Biochemist: How does a nanobody grip a helical surface where greasy side chains lie among charged and polar ones? That is the problem posed by this site on a sigma-70 family RNA polymerase sigma factor from an unclassified Bradyrhizobium. Numbering is sequential along each chain, with no antibody scheme.

The target, possibly a single domain: MSLNPNDDRKKFATVVAPYLADAHAFARWLTHNRADAEDVVQEACIRAFRALPRFSGPNARAWLLTIVRNTAFTLLRKKRPRLWSALTN

The starting nanobody: QVQLQESGGGLVQAGGSLRLSCAKSGRDSIIFAMGWFRQAPGKEREFVAAIYVDDGGTNYADSVKGRFTILRDKGMNTAYLQMNSLEPEDTAVYYCAASFVRSPEESLYVFWGQGTQVTVSS

Predicted complex (target, then binder):
């Protein structure tokens, strides 16, 4: 349970929101599909919000993009097996 | 950052109607949901309605279903809350909020307006 929801929102706005354009671009690059990329960013945002209390810095961009990558790989493994094979060799 | 500005609040008699507007401005950001929350005196803030960017889908609190309608413009730069058949229990400060995800859950709404007062007199 969050002790202060406004602090969680502030941290999200500071740590995550500035890099969401990068997150979308990276998801688009990974999935080659606009709808898949949107799904990836949706799930990555939820995962980022849940993981945010444990984030200690310093590189918020890299941290967020790692979550995006992992989320994209999960989606591609299940929905796009041919593309997943190409990305993993 | 995204900035949200509510308008359209005011005093209305029970049974009346009112339309709230929420204008989104500021840095271009990918918003996936716009919603309305309200807080009556002495009560916790509660979800009212949300509209989603991807399919235009909506979600409503049970207490407002059939009476309130959430709408958006084409670019999701403005969301509206049409409130019909207003009751004194609808008296509250109404807040516009935005999220990067599809959800009615308040904790996932990151950007908030300052609120607009709606007062329904009996």

Structural biologist: Every structure and binding outcome here is a prediction, with no measured affinity behind it. Initially, the binder's CDR3 covers the target's F12, A17, L20, Q42 and C45 and hydrogen-bonds to R9. CDR1 rests on the target's H24, E38 and Q42. This design is our first reference.

Biochemist: Is binding preserved with the binder mutation Y109→N, in CDR3?

Structural biologist: No, predicted binding is reduced. Y109 makes a backbone hydrogen bond to the target's R9, while the variant has no reliable pose. Asparagine offers the same backbone, so the ring may help support the loop.

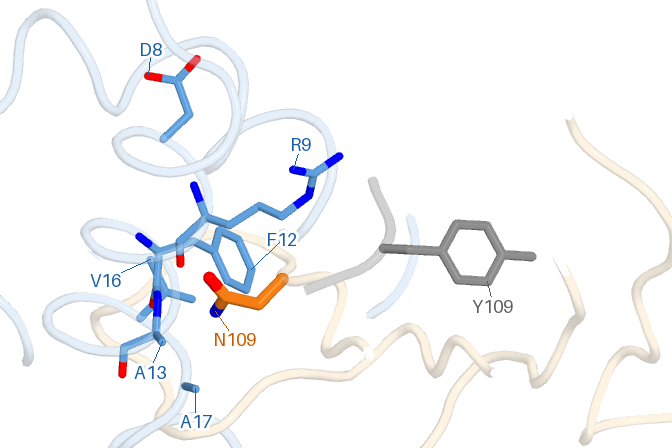
Y109→N, overlaid on the reference pose near R9, F12 and A13, with the old side chain gray, the new one orange and target residues blue. Only one of the repeated predictions is pictured each time, with dashes for its possible hydrogen bonds; some don't hold up in repeat predictions, and the text doesn't count them.

Biochemist: Should V110→P, next door, be considered a gain-of-binding variant?

Structural biologist: No, it is expected to lose binding. V110 lies against the target's F12, and with proline the docking becomes uncertain. Proline restricts the backbone and lacks an amide hydrogen, which may distort the loop.

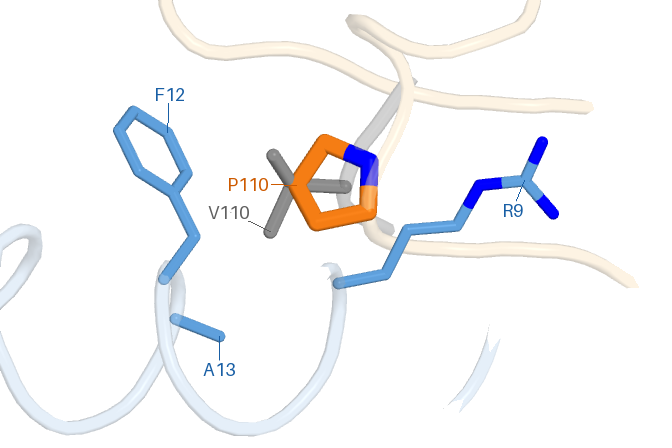
V110→P beside the target's R9, F12 and A13.

Biochemist: True or false: L108→K with Y109→R strengthens binding.

Structural biologist: False; modelled binding gets weaker. In the reference, L108 grazes the target's F49 and Y109 bonds to R9, but the variant cannot be placed reliably. Two added positive charges near R9 could be unwelcome.

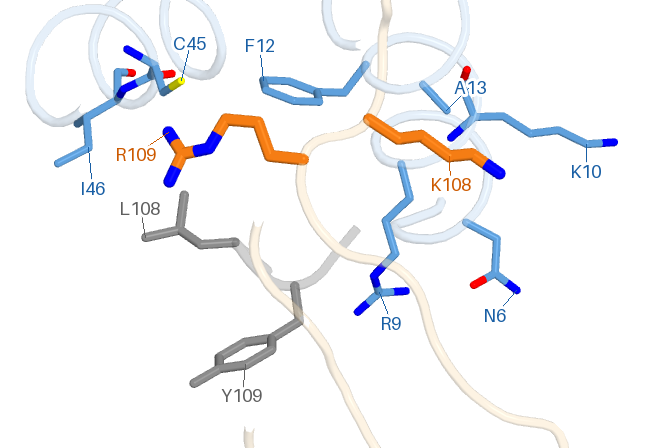
L108→K and Y109→R overlaid on the reference pose, near the target's R9, K10 and F12.

Biochemist: How do I30→M in CDR1 and L108→I affect the thermodynamic favourability of binding?

Structural biologist: The predicted favourability goes down. I30 sits on the target's H24 and L108 brushes F49. Both replacements stay hydrophobic, yet no dependable pose emerges, so the contacts offer no explanation.

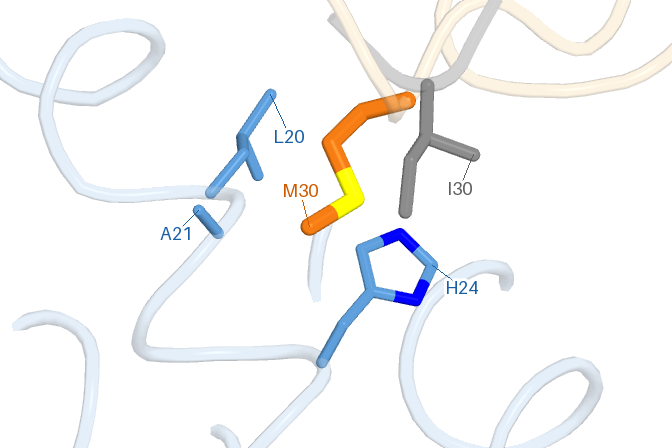
I30→M overlaid on the reference pose, by the target's L20, A21 and H24.

Biochemist: Does V110→I preserve binding?

Structural biologist: It preserves and improves it, in the prediction. Valine touches only the target's F12, whereas isoleucine also reaches R9 and F49. The extra carbon probably fills space between those side chains. This variant becomes the reference.

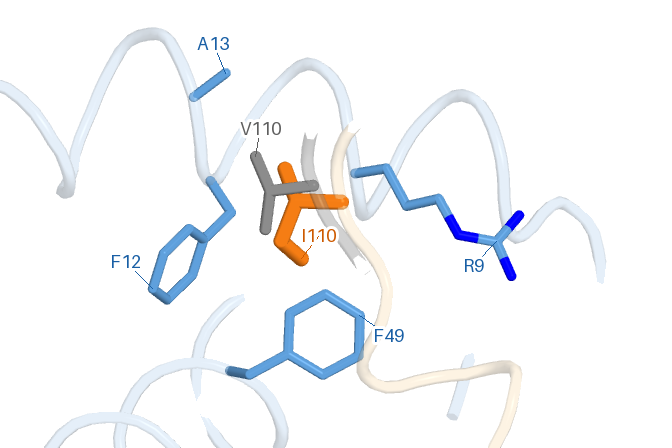
V110→I among the target's R9, F12, A13 and F49.

Biochemist: Is F32→R in CDR1, with F111→Y in CDR3, a gain-of-binding variant?

Structural biologist: Yes, the predicted gain is large. F32 lays a nonpolar ring against the target's polar E38 and Q42; arginine instead forms a salt bridge with E38 and a hydrogen bond to H24. Position 111 contacts the target's A13 either way.

Elsewhere, the binder's R102 gains a salt bridge to D39, its F100 loses a backbone hydrogen bond to Q42, and its D54 ends up near the like-charged E38. Charge pairing is a plausible reason for the gain, though the two mutations share the credit. Both enter the reference.

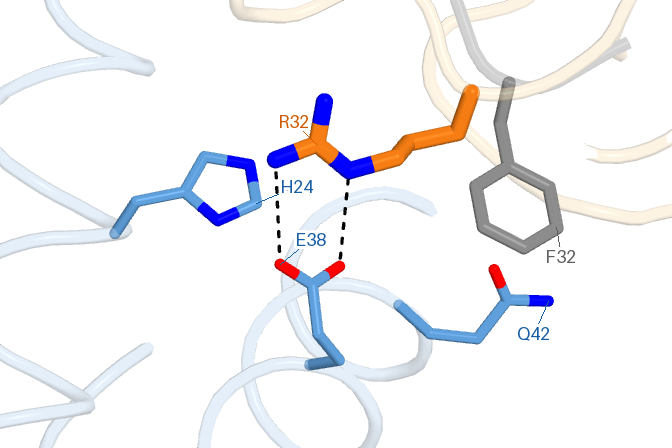
F32→R with the target's H24, E38 and Q42.

Biochemist: True or false: D54→H in CDR2, with V101→Y in CDR3, strengthens binding.

Structural biologist: False; computed binding gets much weaker, and the pose is unresolved. Histidine would remove the negative charge near the target's E38. However, V101 nestles against Q42, C45 and I46, where tyrosine may be too bulky.

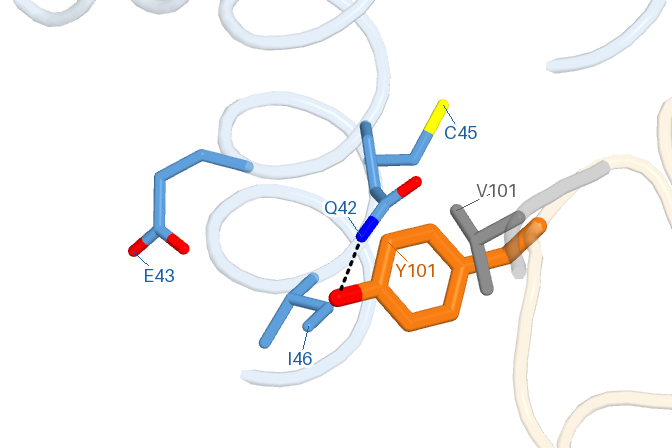
V101→Y by the target's Q42, C45 and I46.

Biochemist: What happens to favourability with I30→F and R32→H?

Structural biologist: It is predicted to fall. I30 now lies on the target's L20 and A21, and phenylalanine adds H24. Histidine hydrogen-bonds to E38, but arginine's salt bridge and its bond to H24 disappear. That loss probably outweighs the added packing and F100's restored bond to Q42.

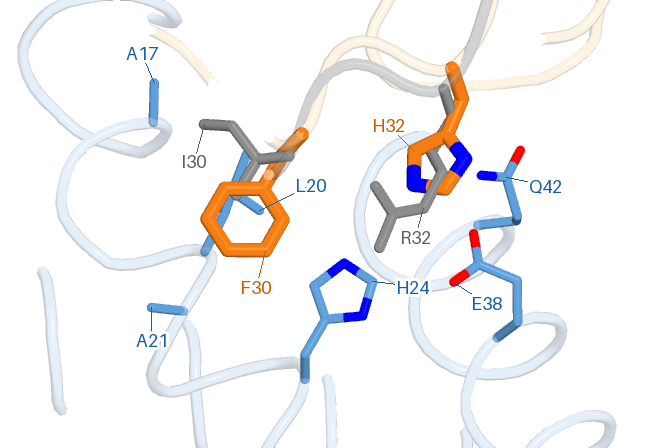
I30→F and R32→H near the target's L20, A21, H24 and E38.

Biochemist: Is binding preserved with V101→I and S107→A, both in CDR3?

Structural biologist: No, the model has it reduced. Isoleucine keeps the target's C45 and I46 but loses Q42, although F100 regains its backbone bond there. Position 107 only skims R9 and F49 in either form, so I suspect a poorer fit at 101.

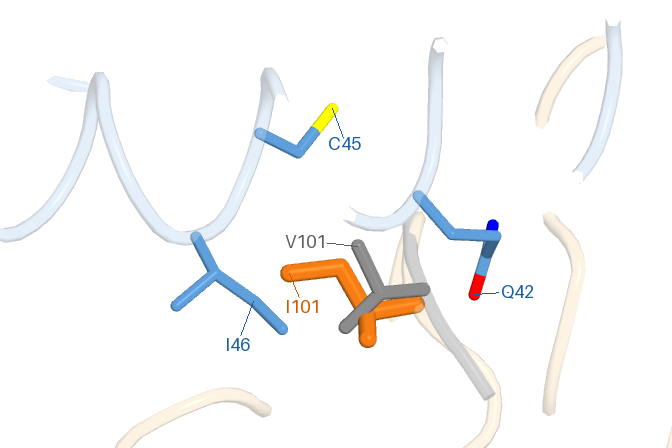
V101→I against the target's Q42, C45 and I46.

Biochemist: Does S107→R with I110→V count as a gain of binding?

Structural biologist: No, the predicted effect is about neutral. Arginine at 107 stays as peripheral as serine. In this reference I110 touches the target's R9, F12, A13 and F49, and valine keeps only F12 and A13. Either isoleucine's earlier advantage matters less here or arginine offsets the loss. The reference keeps S107 and I110.

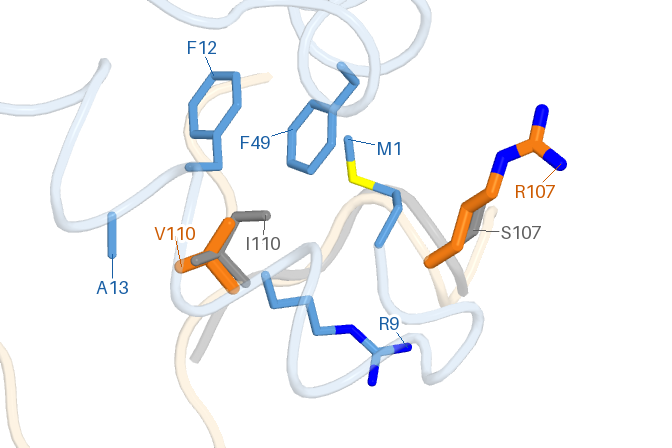
S107→R and I110→V near the target's R9, F12, A13 and F49.

Biochemist: True or false: F100→I with I110→Q strengthens binding.

Structural biologist: False; expected binding is far weaker, with no trustworthy pose. F100 spreads across the target's F12, A17 and L20, and I110 also covers F12. Shrinking one and making the other polar probably undermines that shared hydrophobic patch.

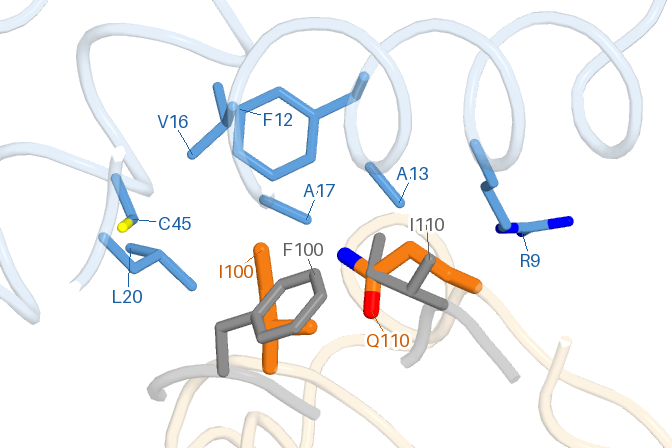
F100→I and I110→Q around the target's F12, A17 and L20.

Biochemist: How is favourability affected by D54→E and Y111→E?

Structural biologist: It drops sharply in the prediction. Glutamate at 54 leaves the like charge near the target's E38, while at 111 it gives up tyrosine's contact with A13. The binder's F100 shifts from A17 and L20 to C45 and F49, and I30 loses A21. Putting a charge on a nonpolar contact may unseat the loop.

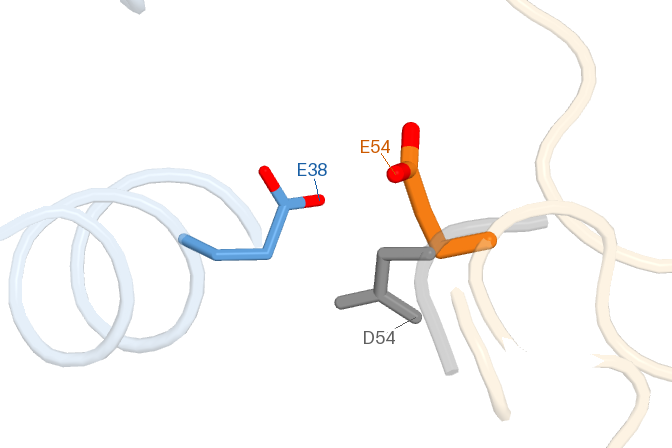
D54→E beside the target's E38.

Biochemist: Does binding survive F100→A with L108→V?

Structural biologist: No, predicted binding is greatly reduced, and the placement is uncertain. Alanine could hardly replace the ring spanning the target's F12, A17 and L20, and valine may fall short of F49, which L108 now rests on. Either could be responsible.

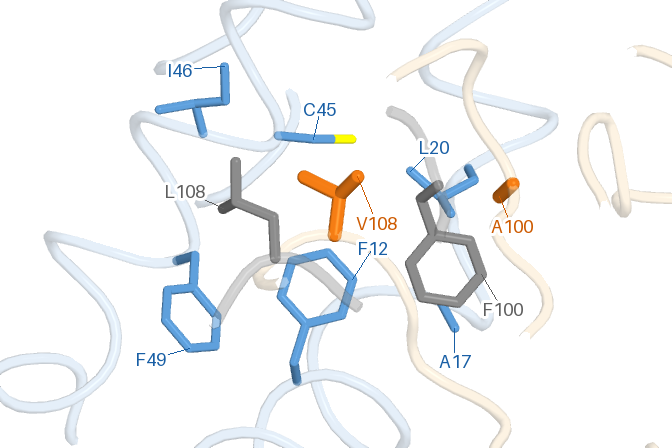
F100→A and L108→V with the target's F12, A17, L20 and F49.

Biochemist: Should R32→V be considered a gain-of-binding variant?

Structural biologist: No, it suffers a large predicted loss. Arginine engages the target's H24 and E38, while valine makes no lasting contact. The binder's I30 picks up H24, but R102 loses its salt bridge to D39 and L108 leaves F49. As a single mutation, this suggests R32 steadies the wider interface.

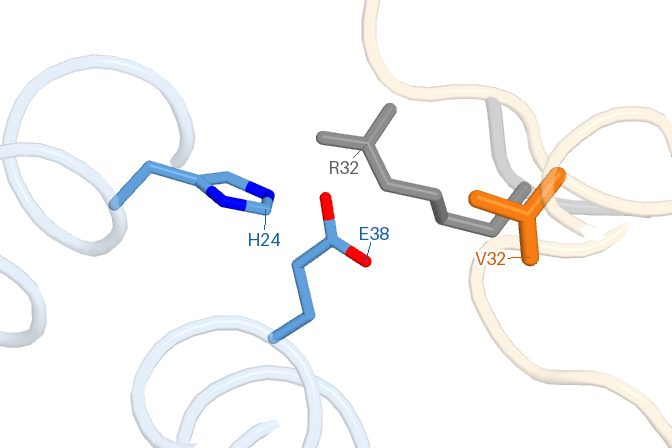
R32→V near the target's H24 and E38.

Biochemist: True or false: V101→L with Y111→F strengthens binding.

Structural biologist: False; modelled binding is much weaker, with no clear pose. Leucine changes the shape presented to the target's Q42, C45 and I46, and phenylalanine drops the hydroxyl from the ring over A13. Every larger residue at 101 accompanies a loss, suggesting a tight space, though none is tested alone.

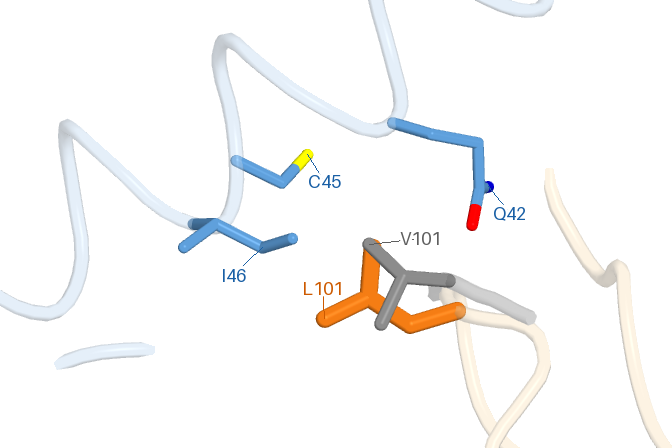
V101→L beside the target's Q42, C45 and I46.

Biochemist: How does R102→S, in CDR3, affect favourability?

Structural biologist: The computed favourability falls steeply, and the docking is unreliable. R102 makes a salt bridge to the target's D39 and a backbone hydrogen bond to Q42. Serine could keep the backbone bond, so the long, charged side chain is probably what matters.

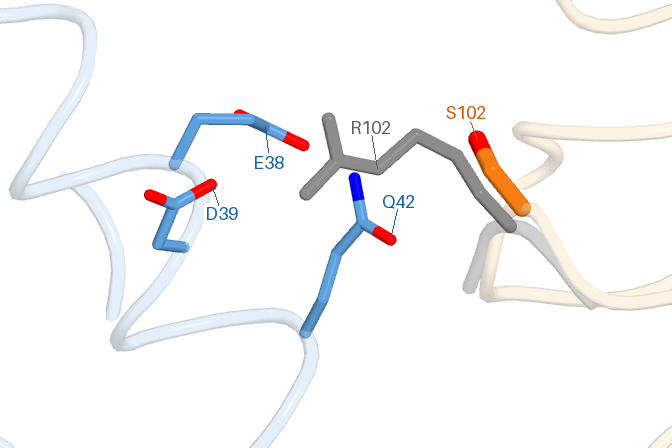
R102→S near the target's E38, D39 and Q42.

Biochemist: Is binding preserved with I30→M and D54→K?

Structural biologist: Preserved and improved, by prediction. Methionine keeps the target's L20 and A21 and adds H24. Lysine replaces a like charge near E38 and lies against that residue, without a modelled salt bridge. Relief of repulsion may help, but neither mutation is isolated, and methionine appeared earlier in a losing pair. Both join the reference.

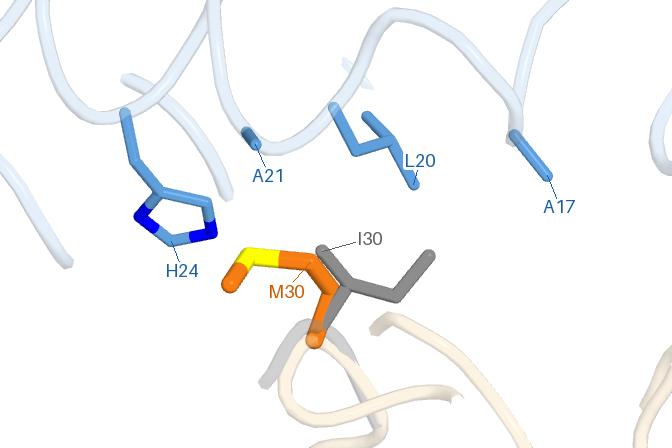
I30→M with the target's L20, A21 and H24.

Biochemist: Is R32→G with Y111→V a gain-of-binding variant?

Structural biologist: No, it is expected to lose heavily, and no convincing pose remains. Glycine has no side chain to reach the target's H24 or E38, and valine removes the ring over A13. The result agrees with R32→V, though both mutations may contribute.

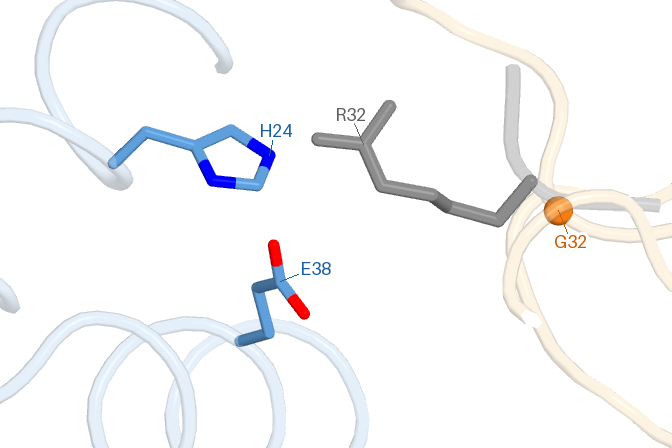
R32→G by the target's H24 and E38.

Biochemist: Which design comes out best overall?

Structural biologist: The one carrying I30→M, F32→R, D54→K, V110→I and F111→Y. It is predicted to bind far better than the start, with a confidently modelled interface.

Its sequence: QVQLQESGGGLVQAGGSLRLSCAKSGRDSMIRAMGWFRQAPGKEREFVAAIYVKDGGTNYADSVKGRFTILRDKGMNTAYLQMNSLEPEDTAVYYCAASFVRSPEESLYIYWGQGTQVTVSS

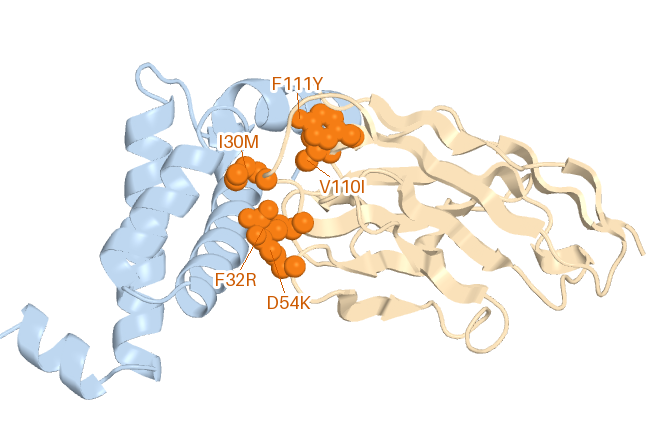
The final complex, with the target pale blue, the binder pale orange and side chains that differ from the start as orange spheres.

Biochemist: So what does this target want from a binder?

Structural biologist: The predictions favor positive charge facing the target's acidic pair: arginine at binder position 32 for E38, and at 102 for D39. Single mutations support both. Lysine at 54 and methionine at 30 are favored as a pair.

They also favor hydrophobic cover from CDR3: F100 over the target's F12, A17 and L20, a compact V101 against C45 and I46, L108 on F49, and isoleucine at 110 on F12, with valine sometimes adequate. Tyrosine suits 109, beside R9, and 111, over A13.

They argue against removing either arginine, proline at 110 and asparagine at 109. With less certainty, because those mutations come in pairs, they also disfavor shrinking 100, enlarging 101, and putting glutamine at 110 or glutamate at 111.